Loops are awkward things to grip: much of what they offer is bare backbone, which needs well-placed hydrogen-bond partners. The site considered here, on an S24 family peptidase from Intrasporangiaceae, combines such loops with acidic side chains and a short helix bearing an aromatic ring. The binder was a nanobody. All structures and outcomes here were predicted by computation, and none came from an assay.

Target sequence: MIVPALVRVRGRSMLPTYREGDVLLVLRGLAPRPGRAHVVDLPPDAHGRPRPLAVKRVTGPDPDDPTRWWLDTDNPGEGVTSFDVGSVPRSAVRAVVLGLVRRPLG

Starting nanobody: QVQLVESGGGLVQAGGSLRLSCAASGIIFSSYSMAWYRQDPGKQRALVARIGSKGYIYYDDSVKGRFTISRDNAKNTVHLQMNSLKPEDTAVYYCNAFDLDTEEHYWGQGTQVTVSS

Folding the sequences together gives this model.
Amino acid sequence: MIVPALVRVRGRSMLPTYREGDVLLVLRGLAPRPGRAHVVDLPPDAHGRPRPLAVKRVTGPDPDDPTRWWLDTDNPGEGVTSFDVGSVPRSAVRAVVLGLVRRPLG
Amino acid sequence: QVQLVESGGGLVQAGGSLRLSCAASGIIFSSYSMAWYRQDPGKQRALVARIGSKGYIYYDDSVKGRFTISRDNAKNTVHLQMNSLKPEDTAVYYCNAFDLDTEEHYWGQGTQVTVSS
Repeated sequence: MIVPALVRVRGRSMLPTYREGDVLLVLRGLAPRPGRAHVVDLPPDAHGRPRPLAVKRVTGPDPDDPTRWWLDTDNPGEGVTSFDVGSVPRSAVRAVVLGLVRRPLG
Repeated sequence: QVQLVESGGGLVQAGGSLRLSCAASGIIFSSYSMAWYRQDPGKQRALVARIGSKGYIYYDDSVKGRFTISRDNAKNTVHLQMNSLKPEDTAVYYCNAFDLDTEEHYWGQGTQVTVSS
């Protein structure tokens, strides 16, 4: 079942596309859509602690393991990406971002 | 406290090579992504190359095939081998450590690279 939801962007990793505080419309229950931003689960941190859900760009399947998905950010050097932690399983790709609903003025 | 010390910059003719080195202290190196950034006068620092704790590498398109980033976790060092240098590569180069847990950046003081024609 496809379920719409709203999420709020935190941090600077999706600049210039999405800014801190942006509210995005997302759809859960869809297969990953390469080229689009997604809500994702990243692997646990170095101390085994779960990370908050994040907005990342799914660039495509991992070329070395096509069952897994490669994550990137729109702002290189910001945020944790597959360049840091490797690709993620499909279950970690939680929702596709459809677009911006609201951008706070300040 | 995280400390990063760059070395290896200098003046070189176009077509030449330089090897930048960065010695890191105060970190568990394997918990960080390491990078080299450059800064032109009046501009923000721009990412040149980034190497993750698992060895995945990103290069800016302008340096692909010419620059090689590497890391030695046992020695807490990161390097940027800069080949086929061009005058447009002239900049101050900064070592950067990115904490994968806190998403904080730590910076060295920078090293000047000048490429003459």

Residues are numbered sequentially along each chain, without an antibody scheme. At the start, the binder's Ser33 (CDR1) and Arg50 (CDR2) met Asp84 on the target's helix, while its Tyr56 and Tyr58 (CDR2) lay against the target's Phe83. CDR3, including binder positions 98 to 105, mostly faced the target's loops. This nanobody was the first running best, and mutations were carried forward only when a design improved on the running best.

The first design put histidine in place of Tyr56 and tryptophan in place of Asp101. Its predicted affinity fell sharply. His56 kept the target's Trp70 and Phe83 but lost Gly86. Trp101 lay along a target loop, giving up the aspartate's hydrogen bonds to His47 and the Ala46 backbone there. The binder's Arg50 also lost its backbone hydrogen bonds, so the cost could have had several sources.

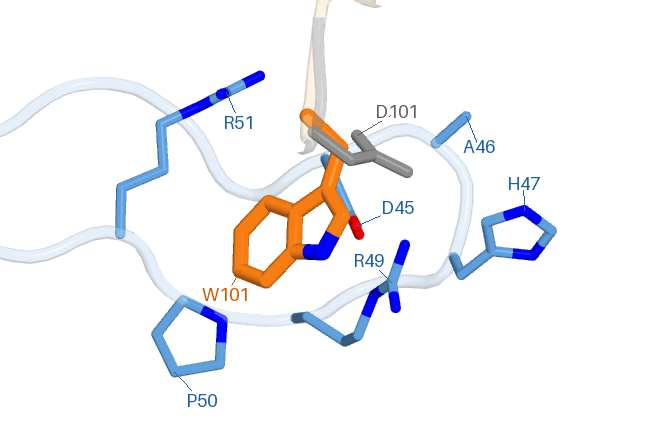
Tryptophan (orange) in place of the binder's Asp101 (gray), with target residues including Asp45, His47 and Arg51 in blue. Dashes in these pictures mark polar contacts in a single prediction; the text follows the consensus of the predictions, so the two can differ.

With threonine in place of Ser33 and leucine in place of Phe98, the modelled complex was weaker. Thr33 still hydrogen-bonded to the target's Asp84, but Leu98 hardly reached the target's Gly79. A flat ring may cover glycine better than leucine can, although neither mutation was tested alone.

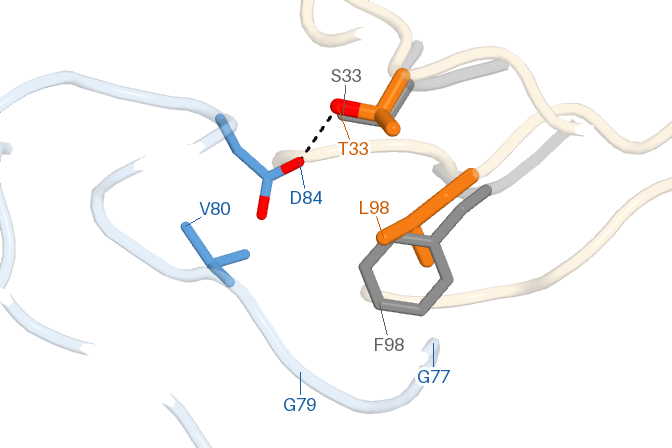
Threonine in place of Ser33 and leucine in place of Phe98, near the target's Gly79 and Asp84.

Introducing arginine in place of His105 greatly lowered predicted affinity. Arginine formed a salt bridge with the target's Glu78 but lost the histidine's packing against it, and the binder's Arg50 lost a hydrogen bond to the target's Gly77. Pairing charges apparently could not replace the fit of the ring.

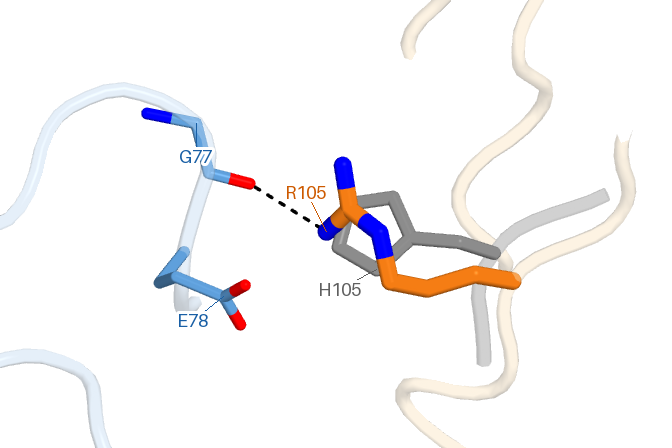
Arginine in place of His105, beside the target's Gly77 and Glu78.

Glycine in place of Ser33 left the binder about as potent in the prediction. The hydrogen bond to the target's Asp84 vanished with the hydroxyl, which suggests that it had been worth little.

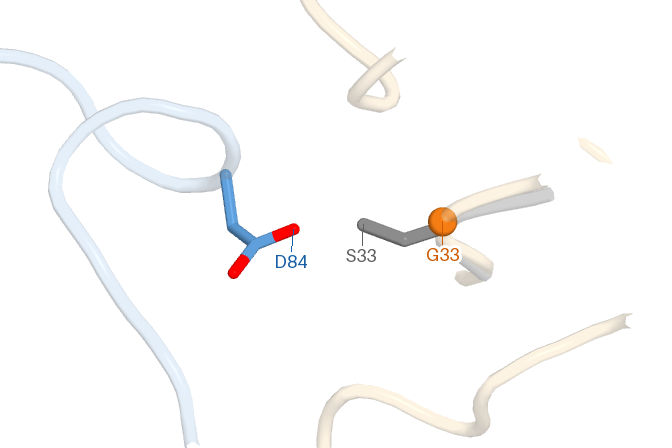
Glycine in place of Ser33, opposite the target's Asp84.

For predicted binding, tyrosine in place of Ser33 with alanine in place of Gly52 was very harmful. No reliable bound arrangement emerged, so contacts cannot explain the loss. Both mutations added bulk near the target's helix, making crowding one possibility.

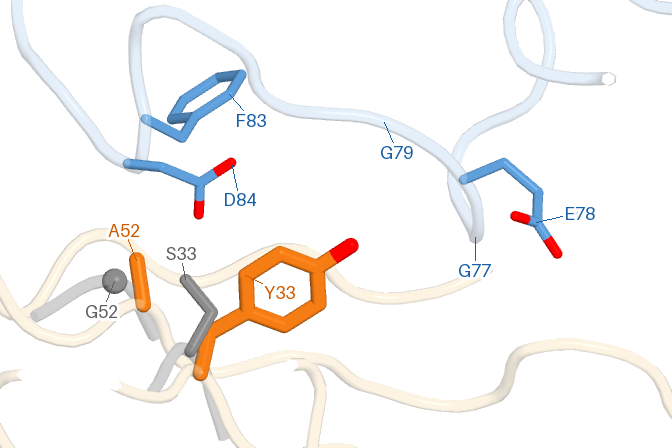
Tyrosine in place of Ser33 and alanine in place of Gly52, with target residues including Phe83 and Asp84.

A design with valine in place of Tyr56 and asparagine in place of Asp101 had lower computed affinity. Valine reached the target's Phe83 but not Trp70 or Gly86. Asparagine removed a negative charge beside the target's Asp45, yet lost the hydrogen bond to its His47, and the binder's Arg50 let go of the target backbone. Any relief of repulsion seems to have been outweighed.

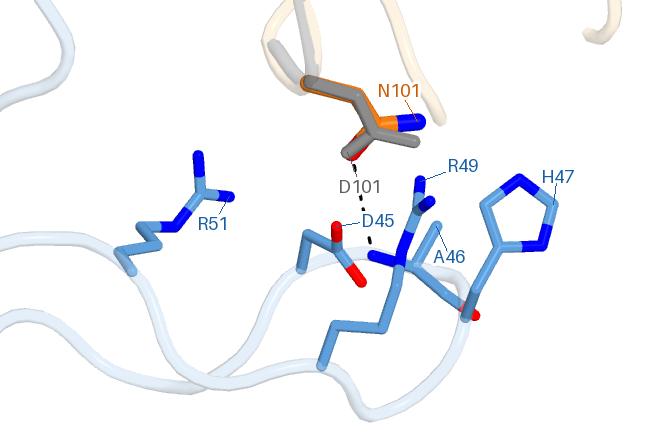
Asparagine in place of Asp101, near the target's Asp45, Ala46 and His47.

When glutamate was introduced in place of Asp101, the predicted complex was about as tight as before. The longer acid kept the hydrogen bond to the target's His47 and exchanged one to its Ala46 backbone for a salt bridge with its Arg49, perhaps an even trade. The target's like-charged Asp45 remained close.

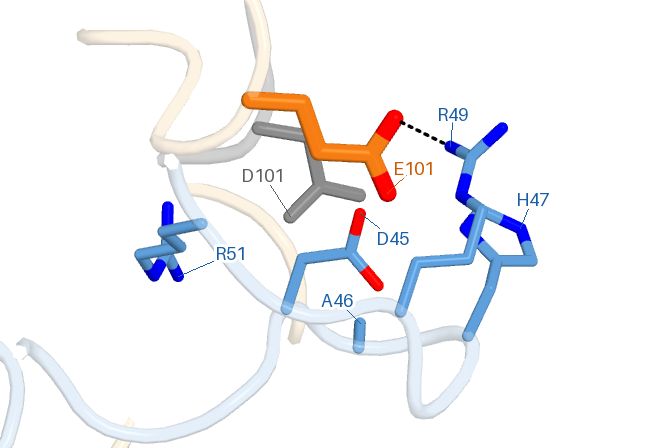
Glutamate in place of Asp101, among the target's Asp45, Ala46, His47 and Arg49.

Putting arginine in place of Ser33 raised predicted affinity, and this design became the running best. Arg33 formed a salt bridge with the target's Asp84 and hydrogen-bonded to its backbone at Gly77 and Gly79. It took over those backbone contacts from the binder's Arg50, which shifted to the target's Pro76. Arginine's length and its broad, hydrogen-donating tip probably let it tie helix and loop together as serine could not.

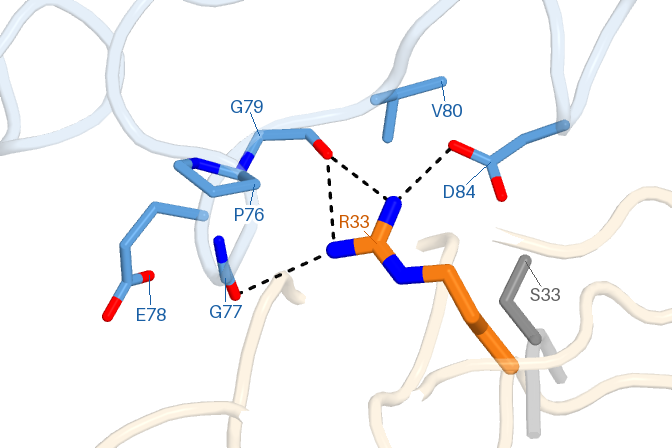
Arginine in place of Ser33, with the target's Pro76 to Val80 loop and Asp84.

Arginine in place of Tyr58 made the new running best neither more nor less potent in the model. Packing against the target's Pro76 gave way to contact with its Phe83 and a salt bridge to its Asp72, interactions apparently of similar worth.

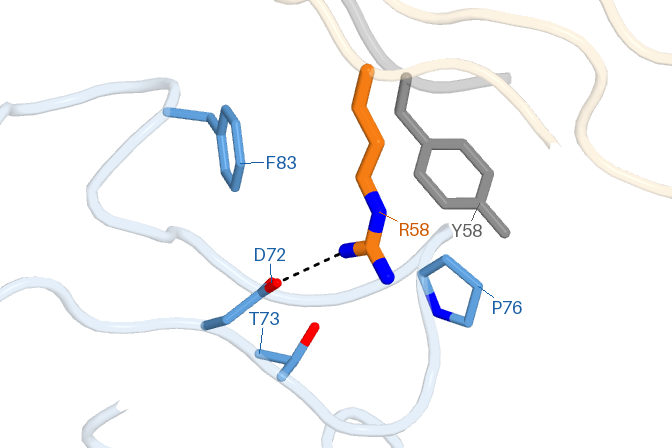
Arginine in place of Tyr58, near the target's Asp72, Pro76 and Phe83.

Leucine in place of Arg33, together with tyrosine in place of Phe98, badly harmed predicted binding. Tyr98 gained a hydrogen bond to the target's Gly79 backbone, but the shorter, nonpolar Leu33 could supply neither the salt bridge nor the hydrogen bonds of arginine. That loss is a likely cause, though the tyrosine may have shared in it.

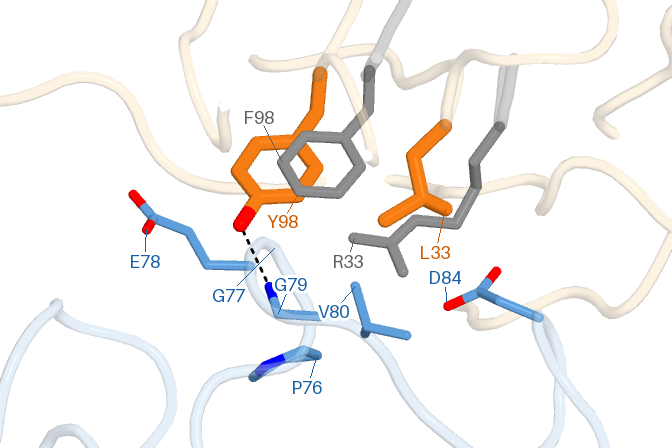
Leucine in place of Arg33 and tyrosine in place of Phe98, by the target's Glu78, Gly79 and Asp84.

The next design had tyrosine in place of Arg50 and threonine in place of Tyr58. Its predicted affinity increased, and both mutations joined Arg33 in the running best. Where Arg50 had held only the target's Pro76 backbone, Tyr50 rested against the target's Gly77 and Phe83 and hydrogen-bonded to its Thr81. Thr58 also touched that phenylalanine, and the binder's Lys54 engaged the target's Val85. With Arg33 supplying the charge, a ring may have made better use of position 50, but the gain belongs to the pair.

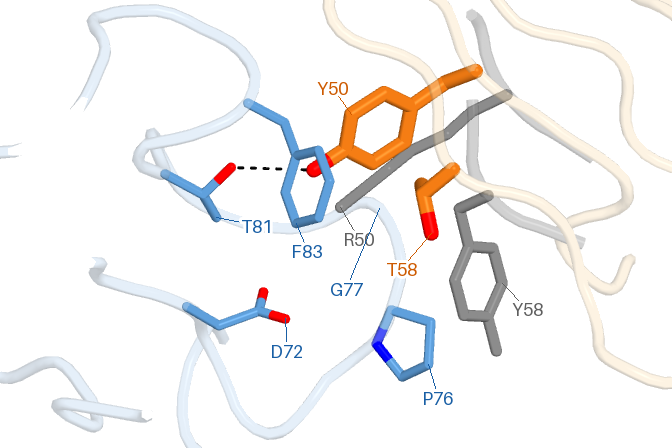
Tyrosine in place of Arg50 and threonine in place of Tyr58, with the target's Pro76, Gly77, Thr81 and Phe83.

When glycine was put in place of Ser31 and methionine in place of Arg33, the complex was predicted to be far weaker, and the binder could not be placed with confidence. Ser31 had only grazed the target's Ala46, so suspicion falls on methionine, which has much of arginine's length but lacks its charge and hydrogen-bond donors.

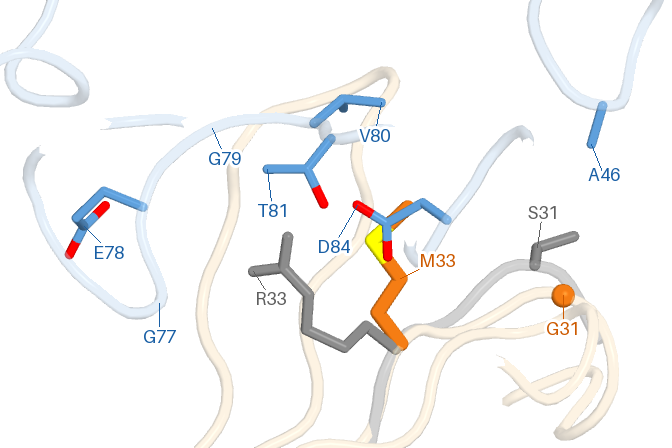
Glycine in place of Ser31 and methionine in place of Arg33, overlaid on the earlier design's pose near the target's Ala46, Gly77, Gly79 and Asp84.

Introducing isoleucine in place of Thr58 and phenylalanine in place of Leu100 sharply lowered computed affinity. Phe100 kept leucine's contacts with the target's Arg51 and Asp84, whereas Ile58 found no lasting partner. The binder's Tyr50 also lost the target's Thr81 and Phe83. Either larger side chain might have unsettled CDR2.

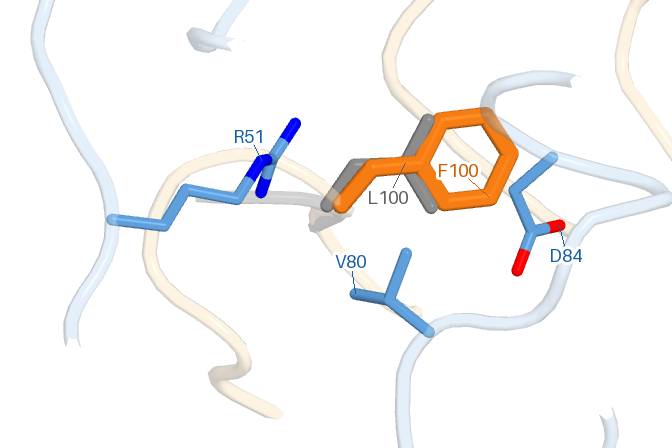
Phenylalanine in place of Leu100, beside the target's Arg51, Val80 and Asp84.

Asparagine in place of Ser53 rendered the binder less potent in the prediction. Both residues merely brushed the target's Asp84, so direct contacts do not explain the drop. The neighbouring binder residue Lys54 lost its hydrogen bond to the target's Val85 backbone, hinting at an indirect effect.

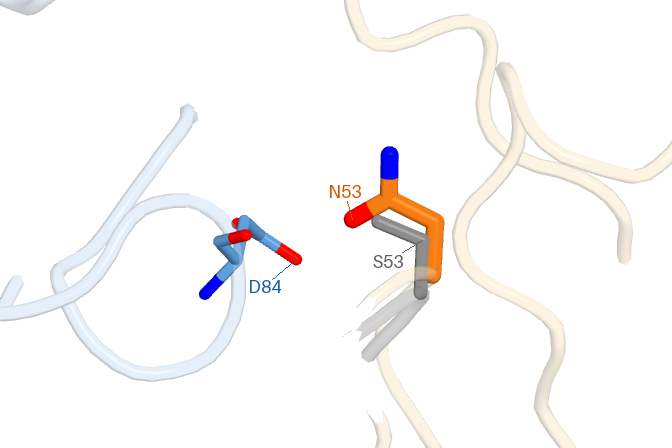
Asparagine in place of Ser53, near the target's Asp84.

For modelled binding, histidine in place of Ser31 with serine in place of Gly52 made little difference. His31 leaned on the target's Ala46, and Ser52 hydrogen-bonded to the target's Phe83 backbone. These gains may have been cancelled as the binder's Tyr50 lost the target's Thr81 and Phe83, and the binder's Lys54 lost its hydrogen bond.

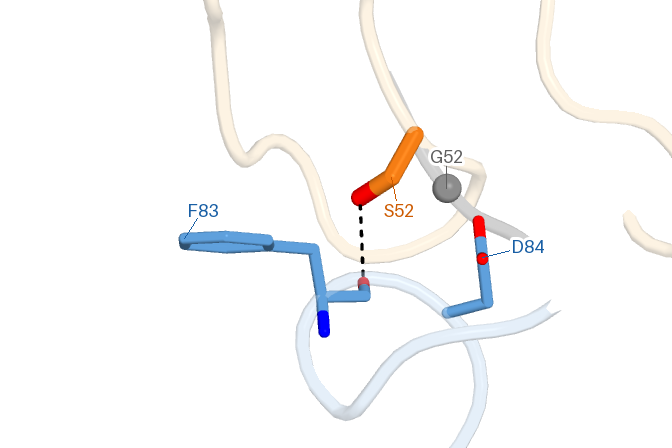
Serine in place of Gly52, next to the target's Phe83 and Asp84.

The design with glutamine in place of His105 showed a large decrease in predicted affinity. Glutamine hydrogen-bonded to the target's Glu78 without packing against it, and contacts with the target's Val85 and Trp70 disappeared elsewhere. As with arginine earlier, a polar link seemed insufficient without the ring.

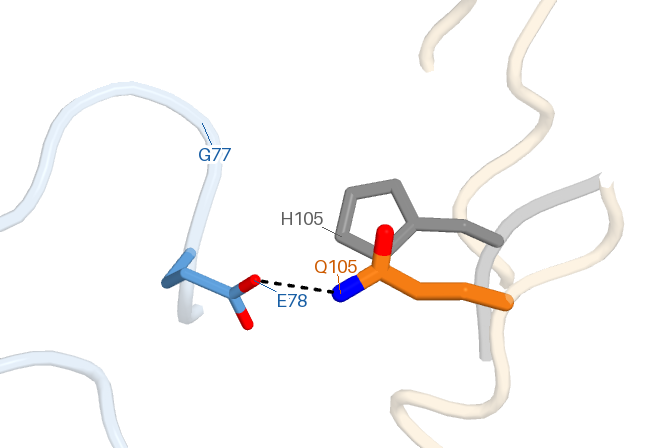
Glutamine in place of His105, with the target's Gly77 and Glu78.

With tyrosine in place of Phe98 and alanine in place of Leu100, the modelled complex was much weaker. Tyr98 added a hydrogen bond to the target's Gly79 backbone, Ala100 kept leucine's partners, and the binder's Lys54 lost its hydrogen bond to the target's Val85. These modest changes do not readily explain so large a drop.

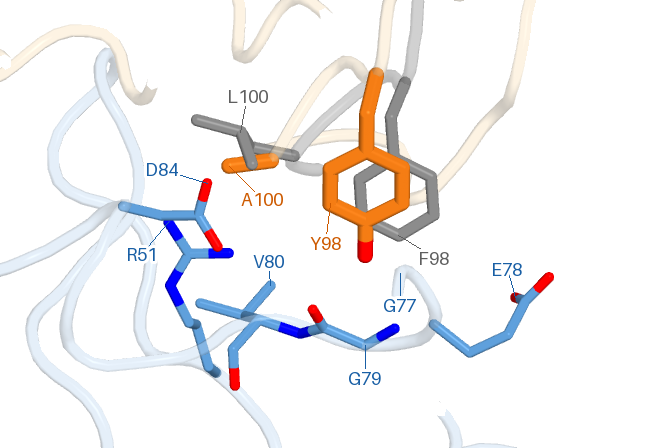
Tyrosine in place of Phe98 and alanine in place of Leu100, near the target's Arg51, Gly79 and Asp84.

Introducing arginine in place of Thr58 and valine in place of Leu100 raised predicted affinity, giving a new running best. Arg58 kept contact with the target's Phe83 while adding packing against its Pro76 and a salt bridge with its Asp72. Val100 preserved leucine's contacts. Arginine had earlier only matched tyrosine at position 58, but here it replaced a short threonine and had Tyr50 alongside. Its extra reach plausibly helped, although valine may also have contributed.

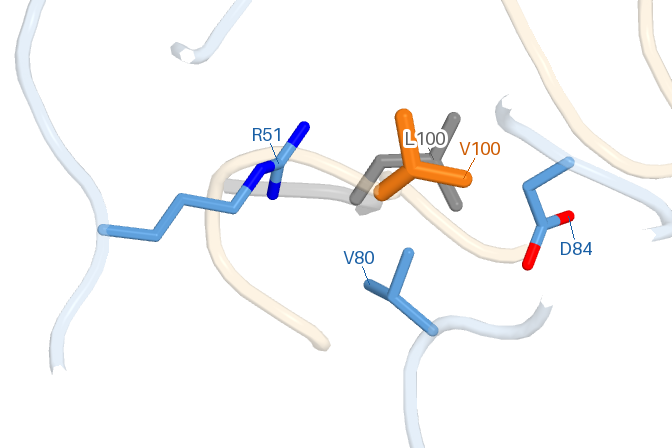
Valine in place of Leu100, with the target's Arg51, Val80 and Asp84.

Leucine in place of Arg58 and tyrosine in place of Phe98 made the binder less potent by prediction. Leu58 touched the target's Phe83 but lost its Asp72 and Pro76. Tyr98 again hydrogen-bonded to the target's Gly79 backbone, which apparently did not compensate.

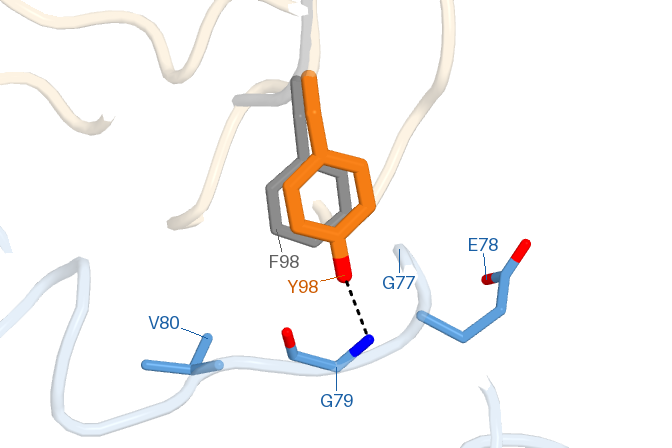
Tyrosine in place of Phe98, beside the target's Gly77 to Val80 loop.

The best design overall therefore carried Arg33, Tyr50, Arg58 and Val100. It was predicted to bind far better than the starting nanobody, with a confidently modelled interface.

Final sequence: QVQLVESGGGLVQAGGSLRLSCAASGIIFSSYRMAWYRQDPGKQRALVAYIGSKGYIRYDDSVKGRFTISRDNAKNTVHLQMNSLKPEDTAVYYCNAFDVDTEEHYWGQGTQVTVSS

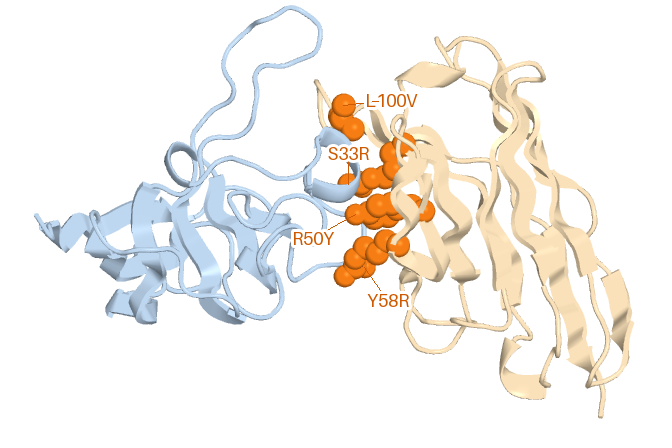
The whole final complex, with the target pale blue, the binder pale orange and the side chains that differ from the start as orange spheres.

Against this target, the predictions favor a binder that holds the helix and the glycine-rich loop together. Arginine at binder position 33, the only mutation that helped on its own, linked the target's Asp84 to its Gly77 and Gly79 backbone. Around the target's Phe83, the favored set was tyrosine at binder positions 50 and 56, for broad packing, and arginine at 58, long enough to reach the target's Asp72. The binder's Lys54 held the backbone at the helix's end. In CDR3, the predictions favor histidine at 105 against the target's Glu78 and, on the evidence of paired mutations, phenylalanine at 98 and a medium-sized aliphatic residue at 100. Either acid served at 101.

They argue against replacing the binder's His105 with arginine or glutamine, or its Ser53 with asparagine. Designs with a large uncharged residue at 33, a smaller one at 56, leucine or tyrosine at 98, or alanine or phenylalanine at 100 also lost ground, though always alongside another mutation. A new hydrogen bond or salt bridge was no guarantee of better predicted binding, so each is best weighed against the contacts lost across the rest of the interface.